# Design review: a minibinder against 60S ribosomal protein L27

This site on 60S ribosomal protein L27 from flowering plants (Mesangiospermae) mixes aromatic and aliphatic side chains with basic residues and exposed backbone, much of it in loops. A 66-residue helical binder has to cover the nonpolar surface without stranding polar groups away from water. Every structure and outcome described here is computed, and none is measured.

Target sequence: MVKFLKQNKAVVVLQGRFAGRKAVIVRSFDDGTRDRPYGHCLVAGIAKYPKKVIRKDSAKKTAKKSRVKAFIKLVNYNHLMPTRYTLDVDLKDVVTVDALQSRDKKVTAAKETKARFEERFKTGKNRWFFTKLRF

Starting binder: DKVEKLFKKLSKKDKKSQLKIMKRFARKQKDPEIKKYRKRAIKAYKKNKDEVTMEILYAFIEFVLA

The predicted pose of the binder on its target:
Amino acid sequence: MVKFLKQNKAVVVLQGRFAGRKAVIVRSFDDGTRDRPYGHCLVAGIAKYPKKVIRKDSAKKTAKKSRVKAFIKLVNYNHLMPTRYTLDVDLKDVVTVDALQSRDKKVTAAKETKARFEERFKTGKNRWFFTKLRF
Amino acid sequence: DKVEKLFKKLSKKDKKSQLKIMKRFARKQKDPEIKKYRKRAIKAYKKNKDEVTMEILYAFIEFVLA
């Protein structure tokens, strides 16, 4: 059992195109799979973070600022940094290994993931996950 | 909050000093699984640049203080 890399754990990706990006673990493969005989996770993450929404923004402006771009990826345990946060957005039905088998399936899964992240962001919950770090 | 305070303190230092401090935290950790994650973050910190290294530093600090 890998105690820090469980389903619904929020993580930071450490390598690749999305290094530094926040993601959530949808499924863990502690013993690996035939194709990937090492510990890895199916993750869904934030490719483009939503902008800060303020009370005086119009409904149109709020909707535009609330847009999220998502990514879906299989990531080696070695390239994930666990965090103290969890994210209980239900993604198991759309973010699957099968969704990664073709571009069409991946686009569809990413679009649905985007919608579910946007819905969660609009509730005000899990703000850490949706906030780009500022220095 | 403790994470923000430590991050602000470390972010003022240059990259070489930040790396020394991260290595010290990894060396002091006795739990081999936790130490492994700290070392992974250090490796990633060294491989990346600019904003990405700061994201990794922040995540490292959160993990240290968890």

Mutations are always in the binder. Each variant is made from and compared with the current lead, initially the starting design.

## Glu33 to Lys and Phe63 to Asp

This variant shows a large loss in predicted affinity. In the lead, Glu33 in helix 3 rests against target Phe4, and Phe63 in helix 4 meets target Phe4, Met81 and Pro82. The variant cannot be placed reliably. Burying a carboxylate in that nonpolar patch is a plausible cause, but the two effects cannot be separated. Neither mutation is kept.

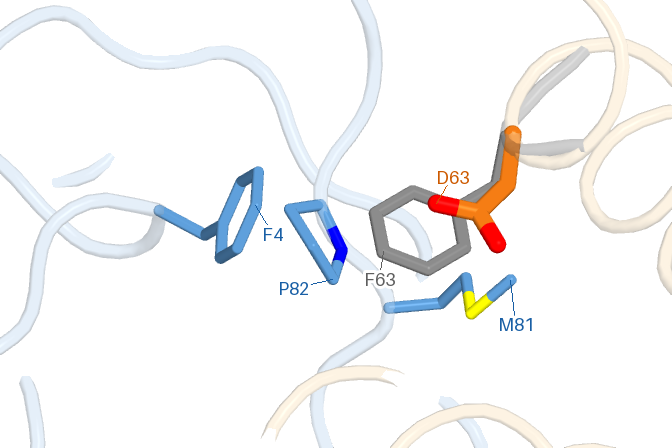
Phe63 to Asp, laid onto the earlier design's pose, with the old side chain gray, the new one orange and target Phe4, Met81 and Pro82 blue. In every panel, a dashed line is a polar contact in that particular model; only those that persist from model to model count as bonds in the text.

## Phe63 to Tyr

Phe63 to Tyr seems to hurt predicted binding. Only a hydroxyl is added to the ring facing target Phe4, Met81 and Pro82, yet the binding arrangement becomes uncertain. The patch may offer that polar group no partner. Phe63 stays.

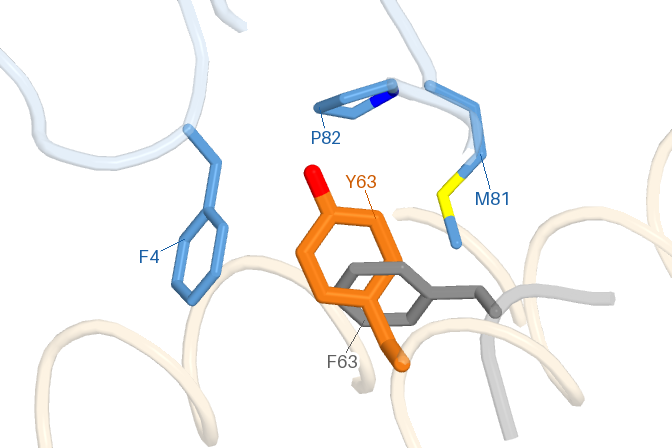
Phe63 to Tyr beside target Phe4, Met81 and Pro82.

## Glu62 to Tyr

With Glu62 to Tyr, the modelled interaction is undermined. Glu62 in helix 4 hydrogen-bonds to target Tyr85 and Trp128 and lies against the latter. Tyrosine touches target Thr83 and Tyr85 without those bonds, and binder Glu51 loses its salt bridge to target Lys132. The new packing apparently fails to repay the polar losses, and the mutation is dropped.

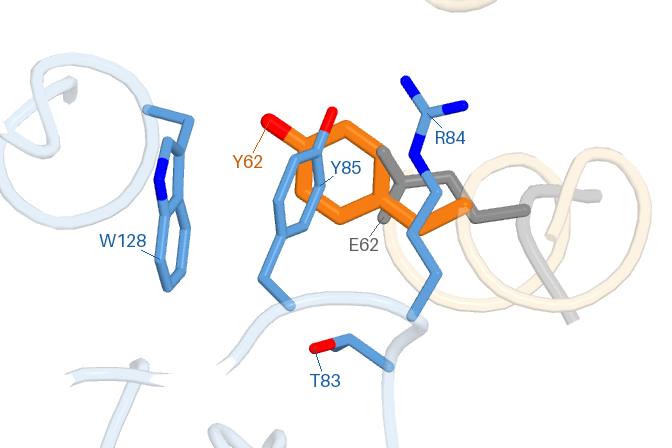
Glu62 to Tyr with target Thr83, Arg84, Tyr85 and Trp128.

## Ile34 to Tyr

Adding Ile34 to Tyr is expected to leave binding about the same. Either side chain reaches from helix 3 to target Phe4, so the ring seems to add little, although binder Arg40 gains contact with target Leu14. The lead is unchanged.

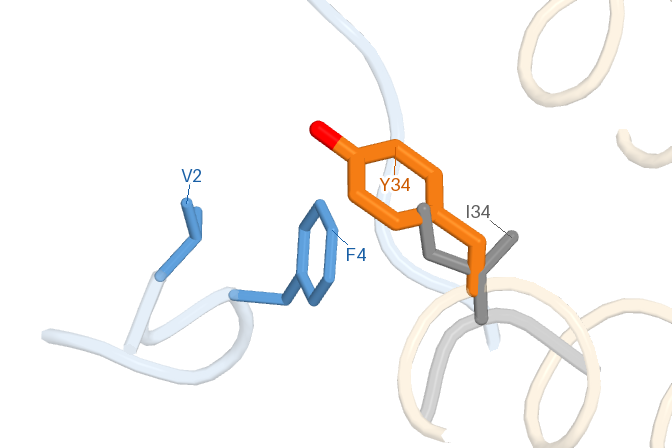
Ile34 to Tyr near target Val2 and Phe4.

## Phe7 to Tyr

Predicted engagement of the target persists essentially unchanged with Phe7 to Tyr. Both rings at this helix 1 position lie against target Phe135, and binder Glu51 gains packing against target Lys132. The hydroxyl may simply remain in water. The mutation is not carried forward.

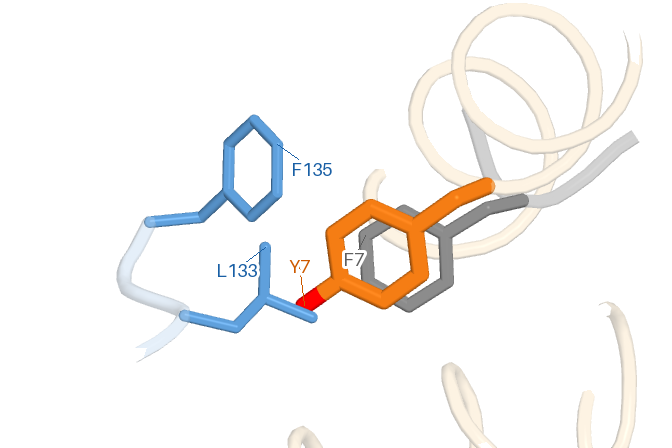
Phe7 to Tyr near target Leu133 and Phe135.

## Arg40 to Asn and Asn48 to Gln

In this variant, the computed interaction is strengthened. Arg40 in helix 3 hydrogen-bonds to target Asn78 and the backbone of target Tyr77, whereas Asn40 keeps only the packing against Asn78. In the loop, Asn48 bonds to the backbone of target Leu14, whereas Gln48 just grazes target Leu14, Gln15 and Ala19. Binder Glu55 gains contact with target Phe135, but with hydrogen bonds lost, the contacts do not readily explain the gain. Both mutations enter the current lead.

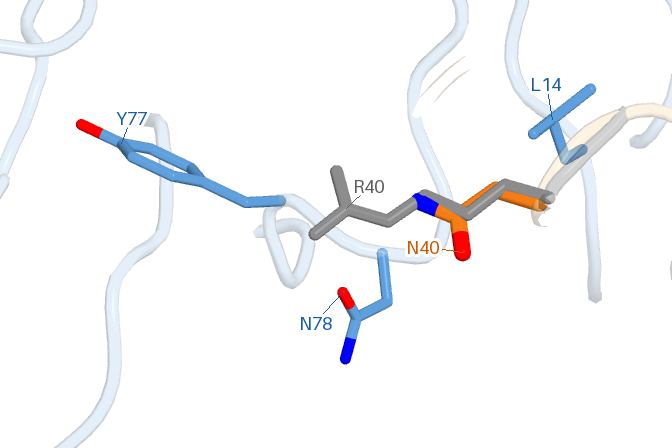
Arg40 to Asn with target Leu14, Tyr77 and Asn78.

## Ile34 to Leu and Met54 to Gln

This pair brings no clear change in predicted affinity. Leucine preserves the contact with target Phe4, as tyrosine does, suggesting a tolerant position. In helix 4, Gln54 only skims target Phe135, which Met54 lies against, and binder Glu51 also loses that ring. This packing may contribute little. Neither mutation is retained.

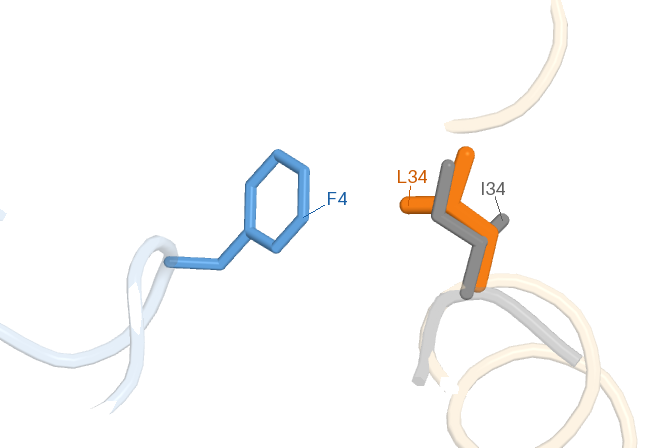
Ile34 to Leu beside target Phe4.

## Phe63 to Tyr, with Asn40 and Gln48 in place

On this lead, Phe63 to Tyr appears to hurt modelled binding. Tyrosine holds target Met81 and Pro82 but loses Phe4. Binder Glu33 gains a hydrogen bond to the backbone of target Phe4, and binder Ala66 reaches target Arg84, apparently without offsetting the hydroxyl's cost. The lead stands.

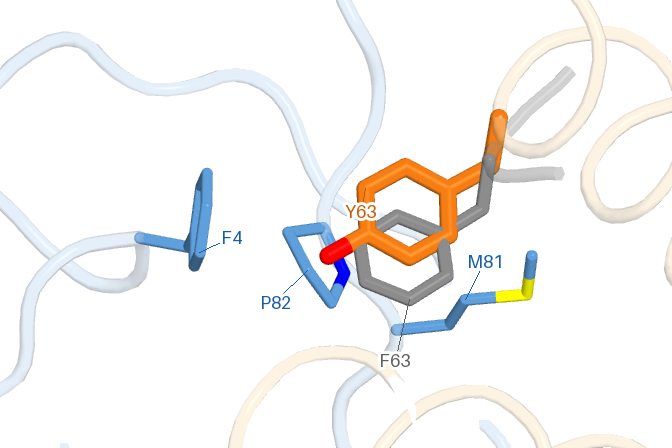
Phe63 to Tyr with target Phe4, Met81 and Pro82.

## Ala41 to Arg and Glu51 to Asp

These mutations severely undermine the predicted interaction, leaving no dependable model of the complex. In the lead, Ala41 in helix 3 sits against target Met81, while Glu51 in helix 4 forms a salt bridge with target Lys132 and touches target Phe135. Arginine may crowd a tight nonpolar spot, and the shorter aspartate may fall short of the lysine. Either could be responsible, and both are discarded.

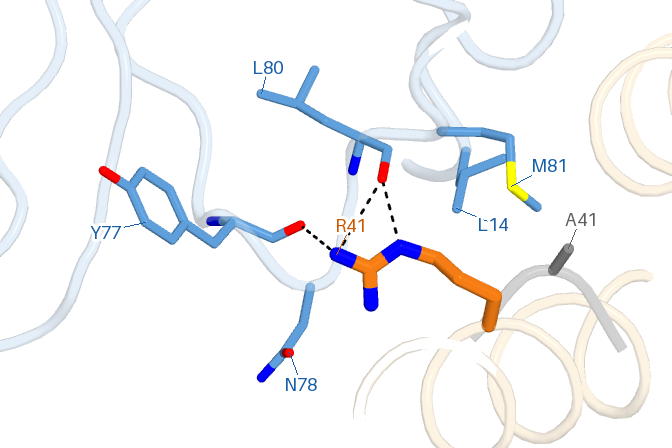
Ala41 to Arg among target Leu14, Tyr77, Asn78, Leu80 and Met81.

## Glu33 to Asp and Met54 to Trp

Adding this pair is expected to make binding weaker. Glu33 touches target Lys3 and Phe4, but the shorter Asp33 finds no lasting partner. Trp54 keeps the contact with target Phe135 while binder Glu51 and Glu55 lose theirs, perhaps displaced by its bulk. A new hydrogen bond from binder Lys36 to target Asn78 and a salt bridge from Glu55 to target Lys22 do not rescue the variant, which is set aside.

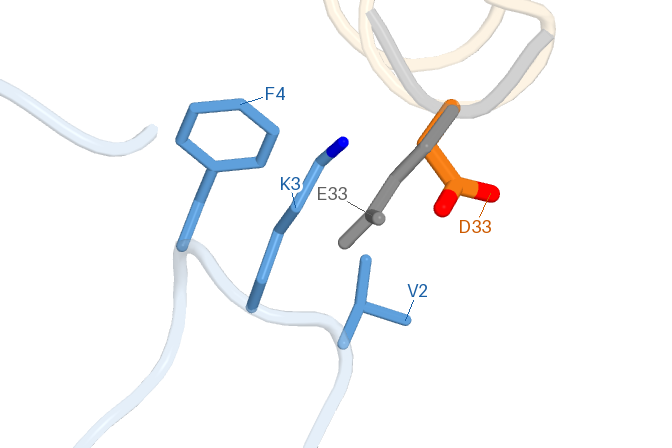
Glu33 to Asp near target Val2, Lys3 and Phe4.

## Asn40 to Pro

Modelled engagement wanes sharply with Asn40 to Pro. Asparagine rests on target Asn78, whereas proline merely brushes it and target Leu14. Binder Ala41 also loses target Met81, and binder Glu55 loses target Phe135. Proline lacks a backbone amide hydrogen and probably distorts helix 3, which could spread the damage. Asn40 remains.

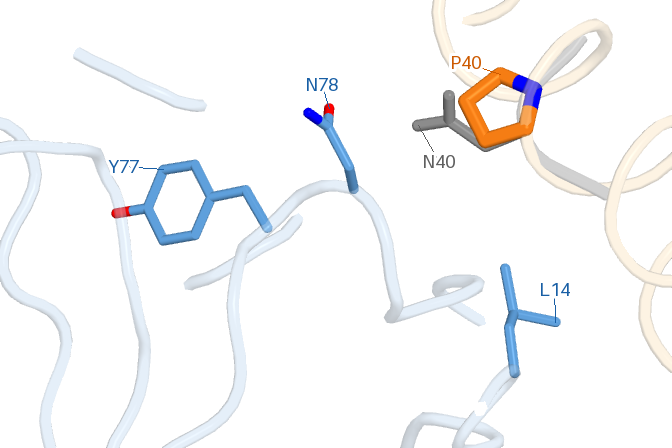
Asn40 to Pro with target Leu14, Tyr77 and Asn78.

## Tyr37 to Glu and Glu55 to Tyr

In this variant, the predicted interaction is greatly weakened. Tyr37 in helix 3 covers target Phe4, Leu5 and Pro82; glutamate keeps Pro82 and reaches target Met1 but abandons the others. In helix 4, Tyr55 retains the packing of Glu55 against target Gly20, Leu133 and Phe135, while binder Glu51 loses its salt bridge to target Lys132. Trading a ring for a charge on nonpolar surface looks costly, though neither mutation is tested alone. The lead keeps neither.

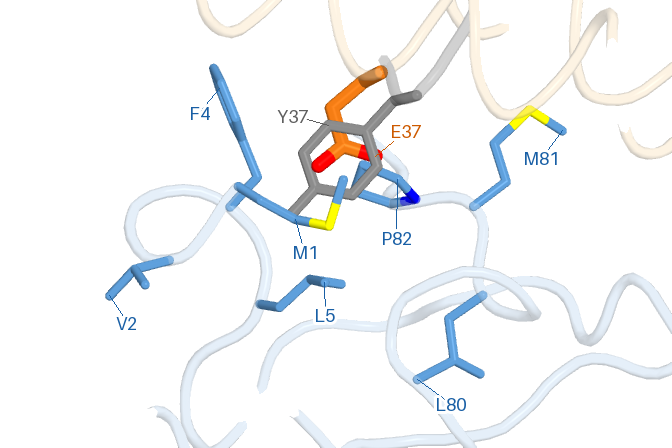
Tyr37 to Glu among target Met1, Val2, Phe4, Leu5, Leu80, Met81 and Pro82.

## Tyr37 to Phe

The Tyr37 to Phe variant shows a gain in predicted affinity. The ring keeps target Phe4, Leu5 and Pro82 and adds target Met1. Binder Lys36 also touches that methionine and binder Glu33 bonds to its backbone, although binder Glu62 loses its hydrogen bond to target Tyr85. Removing the hydroxyl probably makes the ring easier to bury. This becomes the current lead.

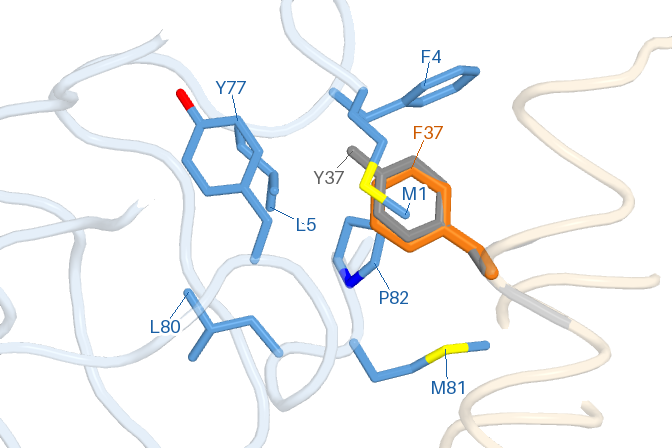
Tyr37 to Phe among target Met1, Phe4, Leu5, Tyr77, Leu80, Met81 and Pro82.

## Phe63 to Tyr, with Phe37 in place

Here Phe63 to Tyr seems to hurt predicted binding badly. Tyrosine again keeps target Met81 and Pro82 but loses Phe4. Binder Glu33, Lys36 and Phe37 all release target Met1, with Glu33 moving to target Val2 and Lys3, while binder Phe60 gains target Met81. Rearrangement at the target's amino terminus may explain the larger penalty. Phe63 is retained.

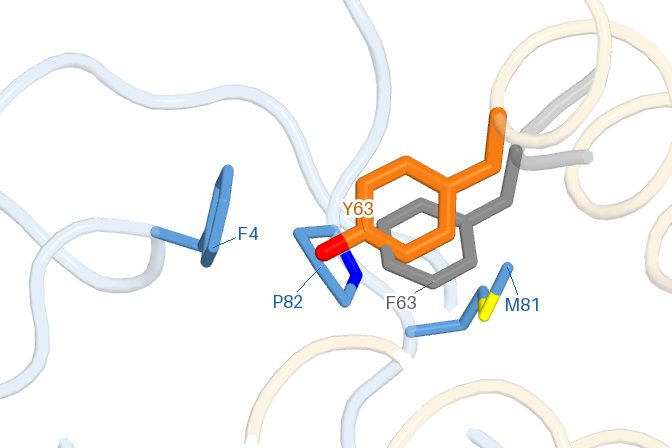
Phe63 to Tyr near target Phe4, Met81 and Pro82.

## Gln48 to Phe and Glu62 to Asn

With these mutations, the computed interaction is reinforced. In the current lead, Gln48 hydrogen-bonds to the backbone of target Leu14; phenylalanine instead makes nonpolar contact with target Ala19. Glu62 lies against target Arg84 and Tyr85 and forms a salt bridge with the arginine. Neutral Asn62 meets target Thr83 and Arg84 and bonds to the latter's backbone.

Elsewhere, binder Phe7 gains target Leu133, and binder Tyr58 gains target Trp128. Binder Glu55 exchanges target Phe135 for a salt bridge to target Lys22, and binder Lys36 loses target Met1. The credit cannot be divided, and both mutations join the current lead.

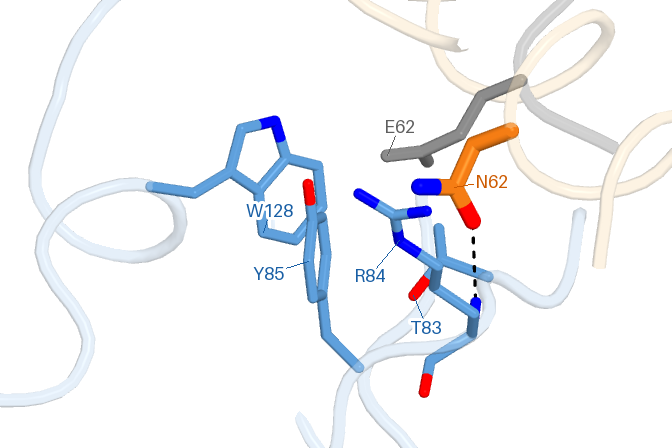
Glu62 to Asn with target Thr83, Arg84, Tyr85 and Trp128.

## Arg38 to Met

Adding Arg38 to Met is predicted to make binding tighter. Neither side chain at this helix 3 position touches the target consistently, so the contacts offer no explanation. An effect on the binder's own fold is possible. The variant becomes the current lead.

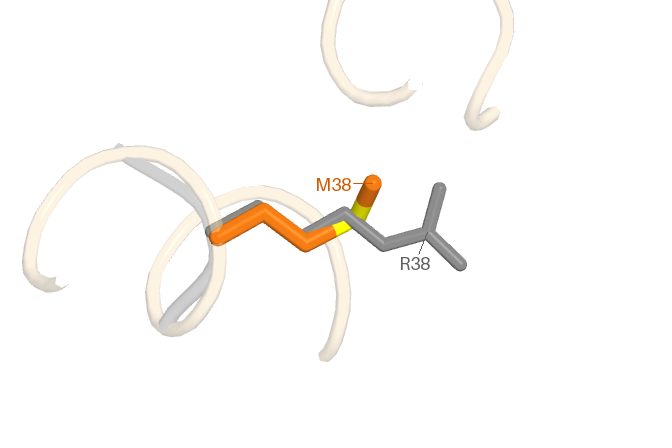
Arg38 to Met, with no target residue close enough to be drawn.

## Phe63 to Tyr, with Met38, Phe48 and Asn62 in place

Predicted engagement wanes with Phe63 to Tyr. This time tyrosine keeps target Phe4, Met81 and Pro82 and adds target Thr83, while binder Phe60 loses target Met81. Losing Phe4 therefore cannot be the general explanation; a hydroxyl poorly suited to nonpolar surroundings is an inference that fits every background. The mutation is dropped.

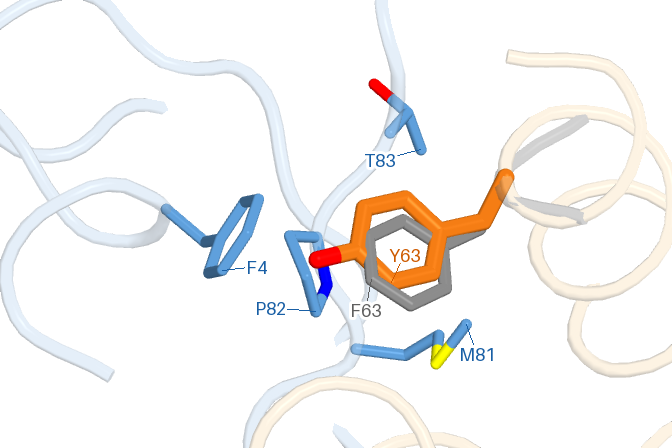
Phe63 to Tyr with target Phe4, Met81, Pro82 and Thr83.

## The resulting design and what the target wants

The best design carries Tyr37 to Phe, Arg38 to Met, Arg40 to Asn, Asn48 to Phe and Glu62 to Asn. Its predicted binding is far better than that of the starting design, and its interface is modelled with confidence.

Final binder: DKVEKLFKKLSKKDKKSQLKIMKRFARKQKDPEIKKFMKNAIKAYKKFKDEVTMEILYAFINFVLA

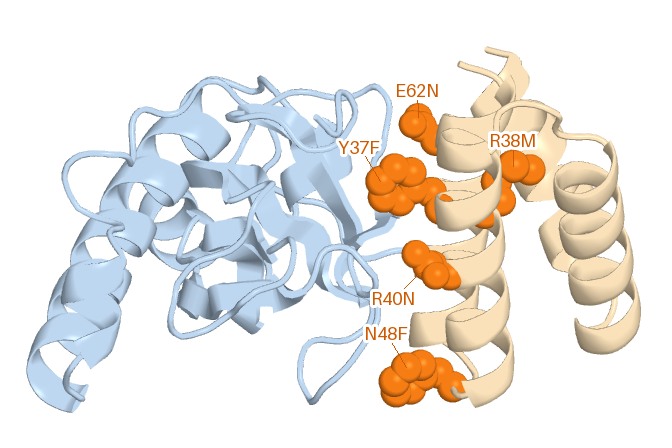
The final complex, with the target pale blue, the binder pale orange and side chains that differ from the start as orange spheres.

The predictions favor a nonpolar core, with phenylalanines at binder positions 37 and 63 together covering target Phe4, Leu5, Met81 and Pro82. Beside them, binder Ala41 and Phe60 meet target Met81, and position 34 accepts isoleucine, leucine or tyrosine against target Phe4. Binder Ala44, Val52, Ile56 and Ala59, all unvaried, extend the packing over target Val12, Leu14 and Ala19.

Around that core, the favored design pairs binder Glu51 and Glu55 with target Lys132 and Lys22, and sets binder Tyr58 against target Tyr85, Trp128 and Leu133. It places small amides at position 40, by target Asn78, and position 62, by target Arg84 and Tyr85, with a ring at 48 against target Ala19. Those three choices are supported only by paired mutations. Binder Met38 is favored without an evident contact.

The predictions argue against a hydroxyl at binder position 37 or 63, tyrosine at 62 and proline at 40. Less certainly, because the evidence comes from pairs, they also favor keeping charge out of positions 37, 41 and 63.